Interviewer: The target is an MGMT family protein from Acidimicrobiia: MSSVPVDEGGRTFTERVYSTIESLAEGEVATYGEIAADAGRPGAARAVGRILANSDGLPWWRVVTREGRLVPGLEDEHALRLAREGLAVRHNRVVRSSGAKPE

The starting nanobody, numbered sequentially along its chain, is: QVQLQESGGGLVQAGGSLRLSCAGSGRTSGIVAMAWFRQAPGKEREFVSSINLGTGRAVYRDSVKGRFTIARDNAANAVYLQMNSLKPEDTAVYYCAALDEETDRVYWGQGTQVTVSS

Co-folded model of the target and the binder:
Amino acid sequence: MSSVPVDEGGRTFTERVYSTIESLAEGEVATYGEIAADAGRPGAARAVGRILANSDGLPWWRVVTREGRLVPGLEDEHALRLAREGLAVRHNRVVRSSGAKPE
Amino acid sequence: QVQLQESGGGLVQAGGSLRLSCAGSGRTSGIVAMAWFRQAPGKEREFVSSINLGTGRAVYRDSVKGRFTIARDNAANAVYLQMNSLKPEDTAVYYCAALDEETDRVYWGQGTQVTVSS
Repeated sequence: MSSVPVDEGGRTFTERVYSTIESLAEGEVATYGEIAADAGRPGAARAVGRILANSDGLPWWRVVTREGRLVPGLEDEHALRLAREGLAVRHNRVVRSSGAKPE
Repeated sequence: QVQLQESGGGLVQAGGSLRLSCAGSGRTSGIVAMAWFRQAPGKEREFVSSINLGTGRAVYRDSVKGRFTIARDNAANAVYLQMNSLKPEDTAVYYCAALDEETDRVYWGQGTQVTVSS
């Protein structure tokens, strides 16, 4: 495997992904692409997915696809974790309209 | 760890009502949410409703909103699903699930059959 680049703080991309995901609050969701961009590598959504697949202890249920799709093979657990945080799930997709409430 | 036991299933005419119960026993101290899922023959299991045990906030699938109500009885360590205006498409095995934050796992009951006849 090639070396993983670090930023000025000495953190790898993997560590920045962890930090970004850990910063998601209860009731927030982000896409894999948004996490990748916030971690400094726009376009690295698949790498975020691999990092999550190999991780332990992260709030992984707060990360969904651009379409809001839940993790394949874990849809029931994913839905329960999102519902605990007040997020509606329809046809194994999270509804992301809560962040843009009309008034 | 928690063990979950569902009860209250049965045969009911369309338009009728049933009340499902899910009793938690064993170690319940880490349970932060409970939910109902269902599985009809030949279909994937699907989310029905959940309740956040800290806030009391309930979430429902759209097709059951207004007909089903989830509630918690903290003293009895139980969760209920009141099912009104039942339809044949509600026929399924209903499963209770609990999210244990201390073990970071979801635990499942054995299921209870609900059959809605036309």

Designer: All structures and binding changes here are computational predictions, not observations.

Interviewer: The first mutant is R57->L in the binder's CDR2, where arginine grazes target E26, R84, E85 and G86. What happens?

Designer: It comes out ahead in the prediction and becomes the current lead. Leucine keeps only a light touch on target G86. Plausibly, a compact hydrophobic group suits this spot better than a flexible positive one near target R84.

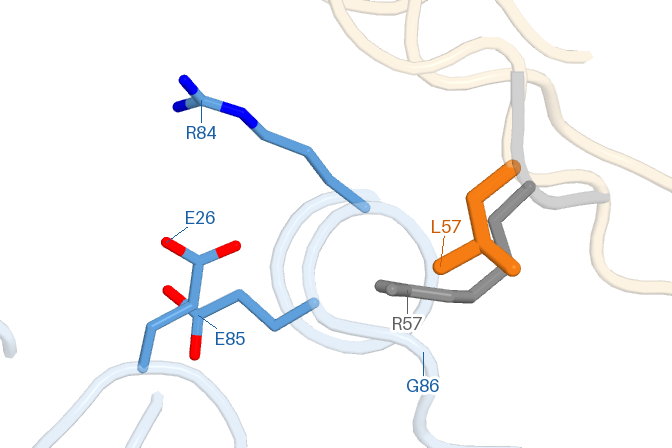
R57->L near target E26, R84, E85 and G86, with the old side chain gray, the new one orange and target residues blue. These views use one predicted model apiece and draw its polar contacts as dashes; the text counts only contacts that most of the models share.

Interviewer: What about S50->R in CDR2? The serine lightly touches target A83 and R84.

Designer: Predicted binding is greatly reduced, and no reliable binding arrangement emerges. Arginine probably crowds the target's helix and brings like charge toward its R84.

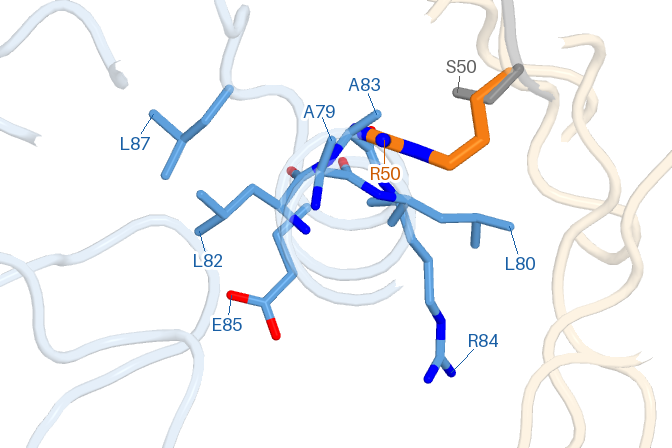
S50->R laid onto the earlier pose, near target L80, A83 and R84.

Interviewer: Take A58->T in CDR2 with V106->P in CDR3. Alanine makes no consistent contact, while valine rests against target E77 and L80.

Designer: The predicted effect is positive, so both join R57->L in the current lead. Threonine stays clear of the target, and proline keeps only target E77. Binder F37 gains target A79 and binder V59 gains target A88, while binder A35 loosens from target L80. Proline may stiffen CDR3 usefully, but neither replacement can be credited alone.

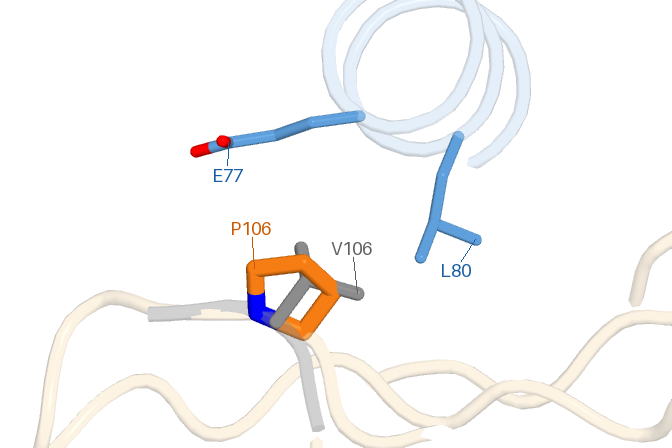
V106->P beside target E77 and L80.

Interviewer: And E101->D with D104->S in CDR3? The glutamate forms a salt bridge with target R84; the aspartate holds target R81 by a salt bridge and a backbone hydrogen bond.

Designer: The calculation strongly disfavors them. Binder D101 keeps its bridge and P106 reaches target L80, but the serine lets go of target R81 and merely brushes E77. That lost pairing is the likelier cause, though the replacements aren't separated here.

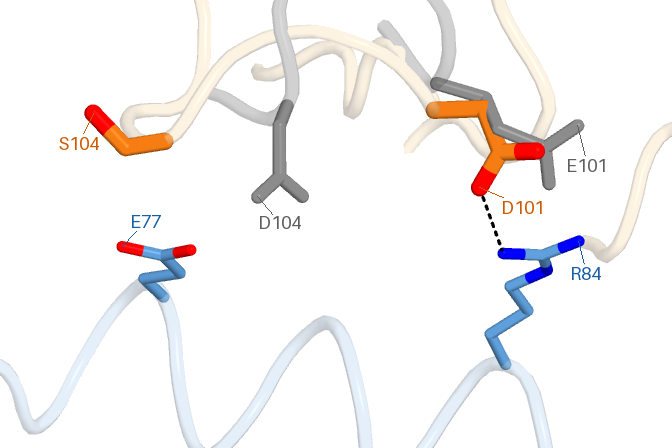
E101->D and D104->S near target E77 and R84, with the old binder laid onto the new pose.

Interviewer: How do V32->Q in CDR1 and R105->E in CDR3 fare? Valine lies against target R84, and arginine skims target R81.

Designer: They come out behind in the prediction. Glutamine loses target R84, while glutamate still only skims R81. Binder L99 picks up target R84, but binder E101 loses its salt bridge there. A disturbed hold on that arginine may be responsible.

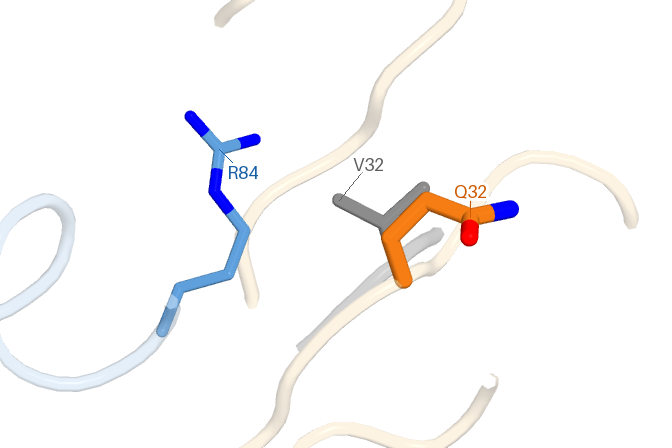
V32->Q beside target R84.

Interviewer: What does G54->S do? This CDR2 glycine has no regular contact with the target.

Designer: Predicted binding is essentially unchanged, and the current lead keeps glycine. Serine makes no lasting contact either, so its hydroxyl seems to have little to offer here.

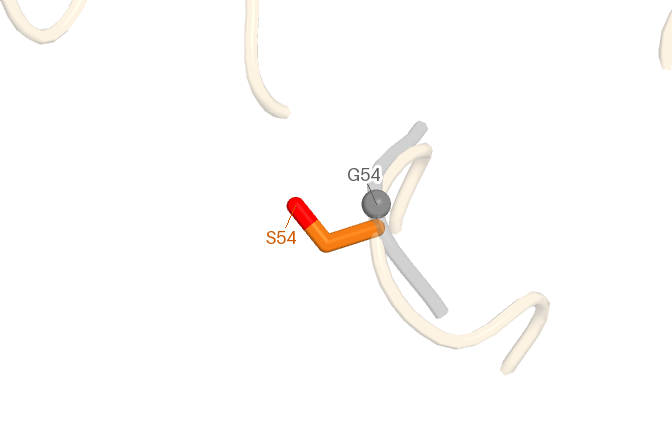
G54->S, with no target residue close enough to draw.

Interviewer: Consider L57->D with V59->Y in CDR2. Leucine now sits against target G86, and valine against target A83, G86 and A88.

Designer: The pair is predicted to impair binding severely, leaving no dependable model of the complex. These small target residues offer little to a charged group, and tyrosine may be too large for valine's place. Either could be at fault.

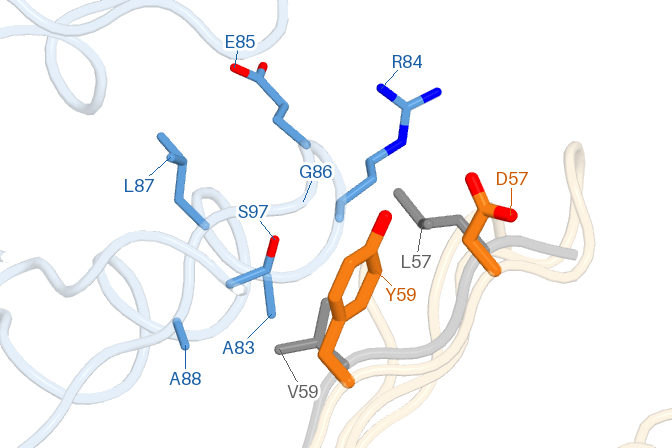
L57->D and V59->Y near target A83, G86 and A88.

Interviewer: What of A35->I in CDR1, where alanine just reaches target L80?

Designer: It falls far behind in the prediction, with no convincing placement on the target. Although isoleucine is hydrophobic like that leucine, there is probably no room for its branched side chain.

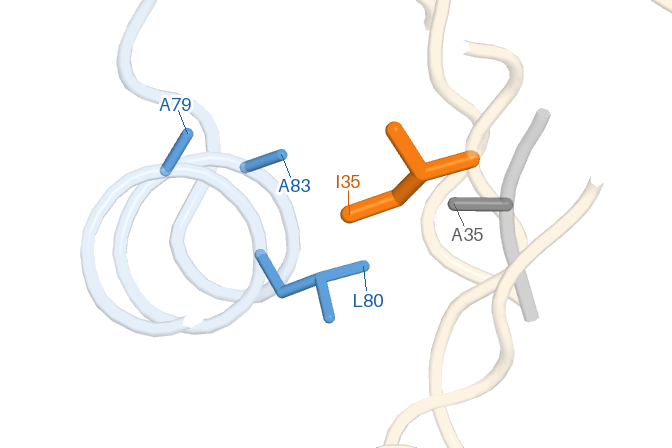
A35->I near target A79, L80 and A83.

Interviewer: Suppose R105->S is the only replacement, at the CDR3 arginine that skims target R81.

Designer: The predicted effect is strongly negative. Serine makes no steady contact. Binder P106 gains target L80, but binder D104 loses its salt bridge to target R81, and binder F37 loses target A79. The arginine may support the loop's shape, although the contacts don't explain why the earlier mutant with glutamate here suffers less.

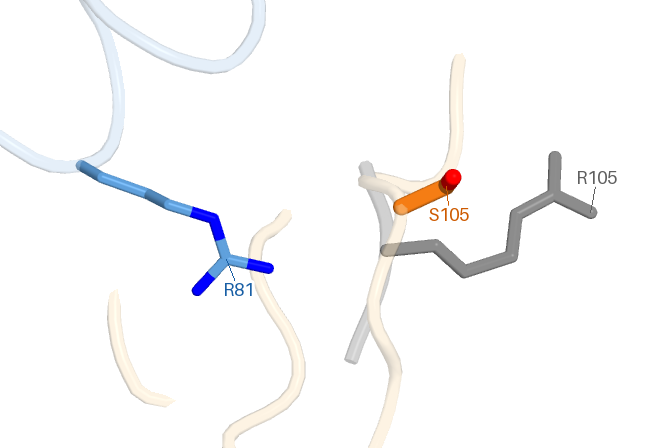
R105->S near target R81.

Interviewer: How about S50->I with L57->I in CDR2? Serine brushes target A83 and R84, and leucine covers target G86.

Designer: Predicted binding is reduced. Binder I50 presses against target A83 and R84, and binder A97 gains target L80. However, binder I57 loses its contact, binder V59 leaves target A83, and binder L99 leaves target L80. The new packing seems to come at the expense of existing packing.

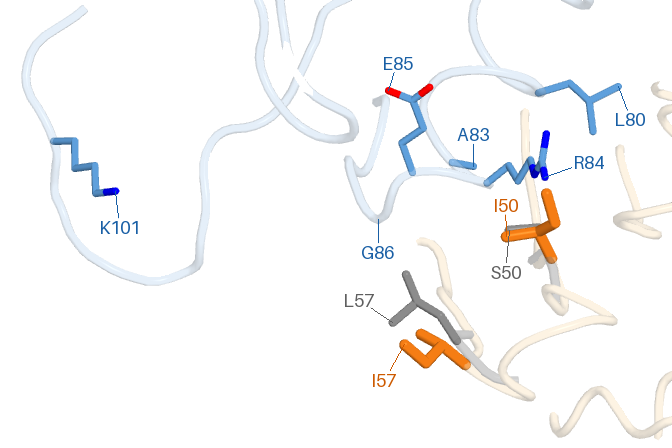
S50->I and L57->I near target A83, R84 and G86.

Interviewer: And S50->R, this time in the lead carrying T58 and P106? The serine still lightly touches target A83 and R84.

Designer: It is again heavily disfavored by the calculation, with no trustworthy bound structure. Bulk and positive charge remain the likely obstacles.

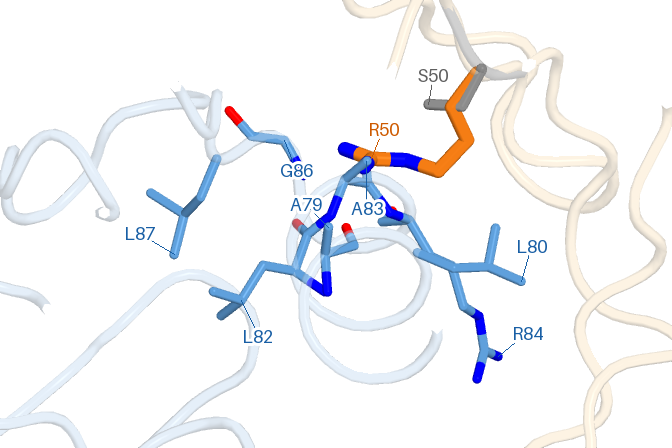
S50->R laid onto the earlier pose, near target A83, R84 and G86.

Interviewer: What happens with D104->T alone, replacing the CDR3 aspartate that has a salt bridge and backbone hydrogen bond to target R81?

Designer: Predicted binding drops sharply. Threonine only grazes target E77. Binder T103 takes over a backbone hydrogen bond to target R81 and binder P106 gains target L80, while binder F37 loses target A79. The substitute bond apparently cannot make up for the lost charge pair.

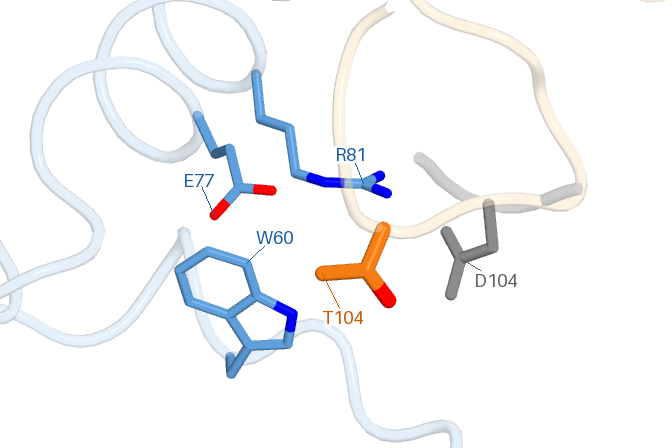
D104->T near target W60, E77 and R81.

Interviewer: And D104->F, at that same partner of target R81?

Designer: This mutant comes out far behind in the prediction and finds no credible docking position. An aromatic ring can stack against arginine, but here it removes the negative charge and probably adds awkward bulk.

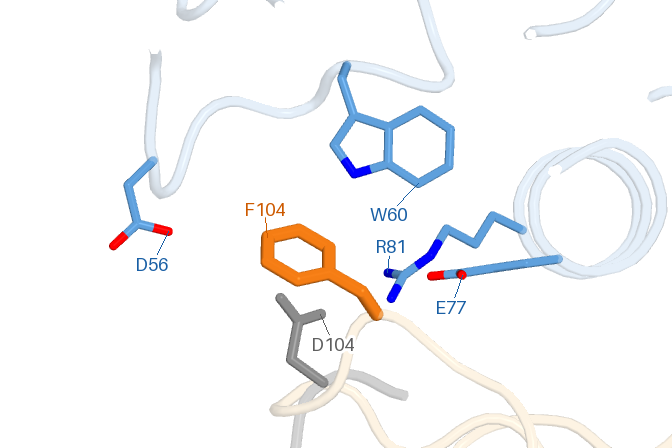
D104->F laid onto the earlier pose, near target W60, E77 and R81.

Interviewer: What does A35->P do to the CDR1 alanine that just reaches target L80?

Designer: It is predicted to impair binding greatly, and the complex becomes uncertain. Proline lacks a backbone NH and may distort the strand. Together with isoleucine, it suggests this site tolerates little change in shape.

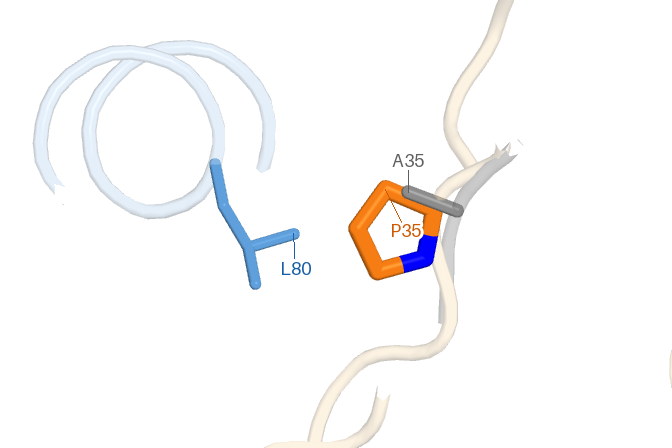
A35->P laid onto the earlier pose, beside target L80.

Interviewer: Take S50->I with V59->I in CDR2. Serine skims target A83 and R84, while valine spans target A83, G86 and A88.

Designer: The calculation disfavors this pair by a wide margin. Binder I50 again lies against target A83 and R84; binder I59 keeps target A83 and G86 but loses A88. Enlarging both may crowd the area around A83, though these modest contact changes don't fully explain so large a setback.

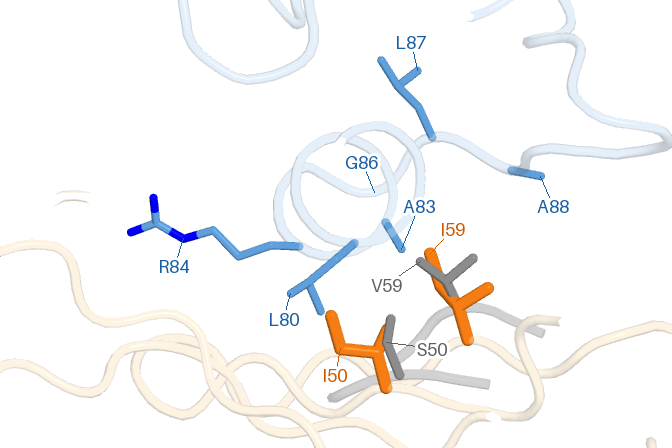
S50->I and V59->I near target A83, R84, G86 and A88.

Interviewer: What about L57->E in CDR2 with D104->H in CDR3? Leucine contacts target G86, and aspartate has its salt bridge and backbone bond to target R81.

Designer: Predicted binding is much reduced. The binder shifts on the target, and glutamate only brushes target G86. Histidine keeps the backbone bond to target R81 without the salt bridge, again hinting that charge matters, though either replacement may contribute.

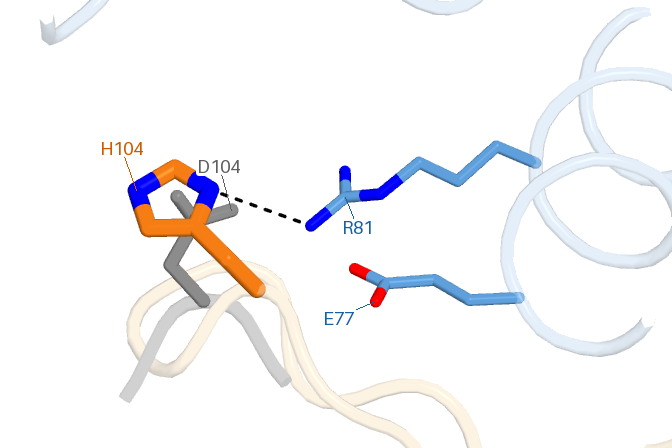
D104->H near target E77 and R81.

Interviewer: And V59->S in CDR2 with D104->N in CDR3? Valine covers target A83, G86 and A88, and aspartate pairs with target R81.

Designer: The predicted effect is large and negative, with no well-defined complex. Serine gives up hydrophobic surface, while asparagine keeps aspartate's shape without its charge. Both are plausible causes.

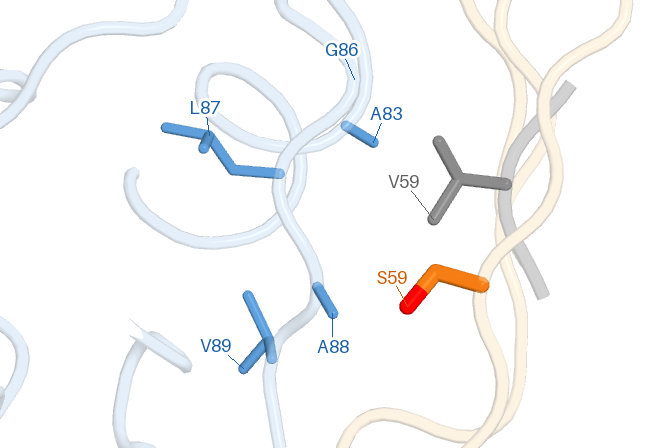
V59->S near target A83, G86 and A88.

Interviewer: How does L99->F fare? This CDR3 leucine nestles against target L80 and R81.

Designer: It lands far behind in the prediction, without a reliable position on the target. Phenylalanine is also hydrophobic, so its larger, flatter shape is the likely problem.

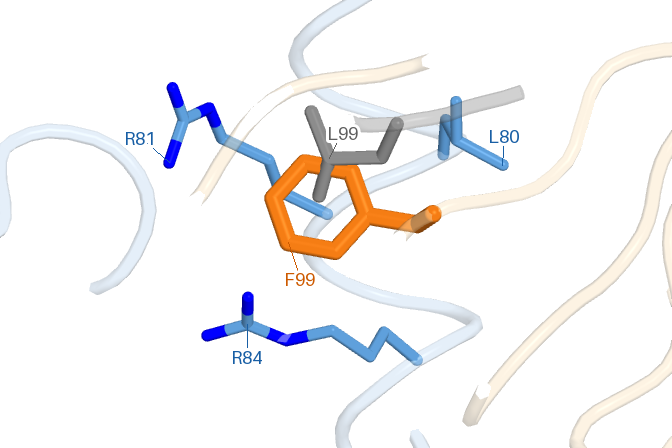
L99->F near target L80, R81 and R84.

Interviewer: What about A33->L in CDR1 with L99->P in CDR3? Alanine rests on target R84, and leucine on target L80 and R81.

Designer: They are strongly disfavored by the calculation, which settles on no clear complex. The new leucine may crowd target R84, while proline shortens a packing side chain and constrains the backbone. Their effects can't be separated.

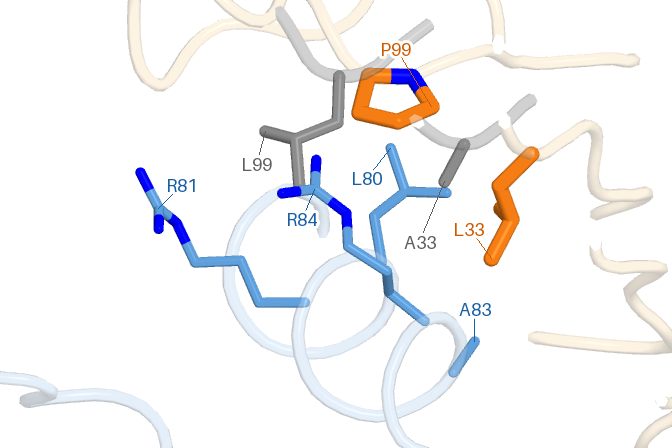
A33->L and L99->P near target L80, R81 and R84.

Interviewer: Which design is best overall?

Designer: The one carrying R57->L, A58->T and V106->P. It comes out far ahead of the start in the prediction, with moderate confidence in its modelled interface: QVQLQESGGGLVQAGGSLRLSCAGSGRTSGIVAMAWFRQAPGKEREFVSSINLGTGLTVYRDSVKGRFTIARDNAANAVYLQMNSLKPEDTAVYYCAALDEETDRPYWGQGTQVTVSS

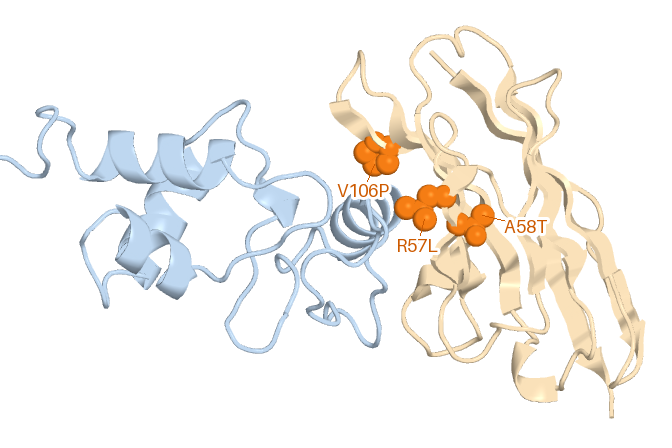
The final complex, with the target pale blue, the binder pale orange and side chains that differ from the start as orange spheres.

Interviewer: So what does this target want from a binder?

Designer: The predictions favor acidic partners for its arginines and closely fitted hydrophobic groups along its helix. Binder D104 pairs with target R81, and every mutant replacing it is predicted to bind far less well. Binder E101 pairs with target R84, which binder V32 and A33 lean against and whose backbone binder N52 hydrogen bonds.

Around target L80, the favored design has binder F37 and L99, with P106 against target E77. Over the small target residues A83, G86 and A88, it places binder V59, flanked by L57 and F47. The framework contributes too, though no mutant probes it: binder R45 and W108 meet target D76, binder D62 pairs with target R90, and binder E44 hydrogen bonds to target N92.

The predictions also favor keeping binder positions 35 and 50 small and retaining R105, despite their light contacts. They argue against removing the negative charge at binder position 104, putting an aromatic ring at 99, or adding bulk simply to gain contacts.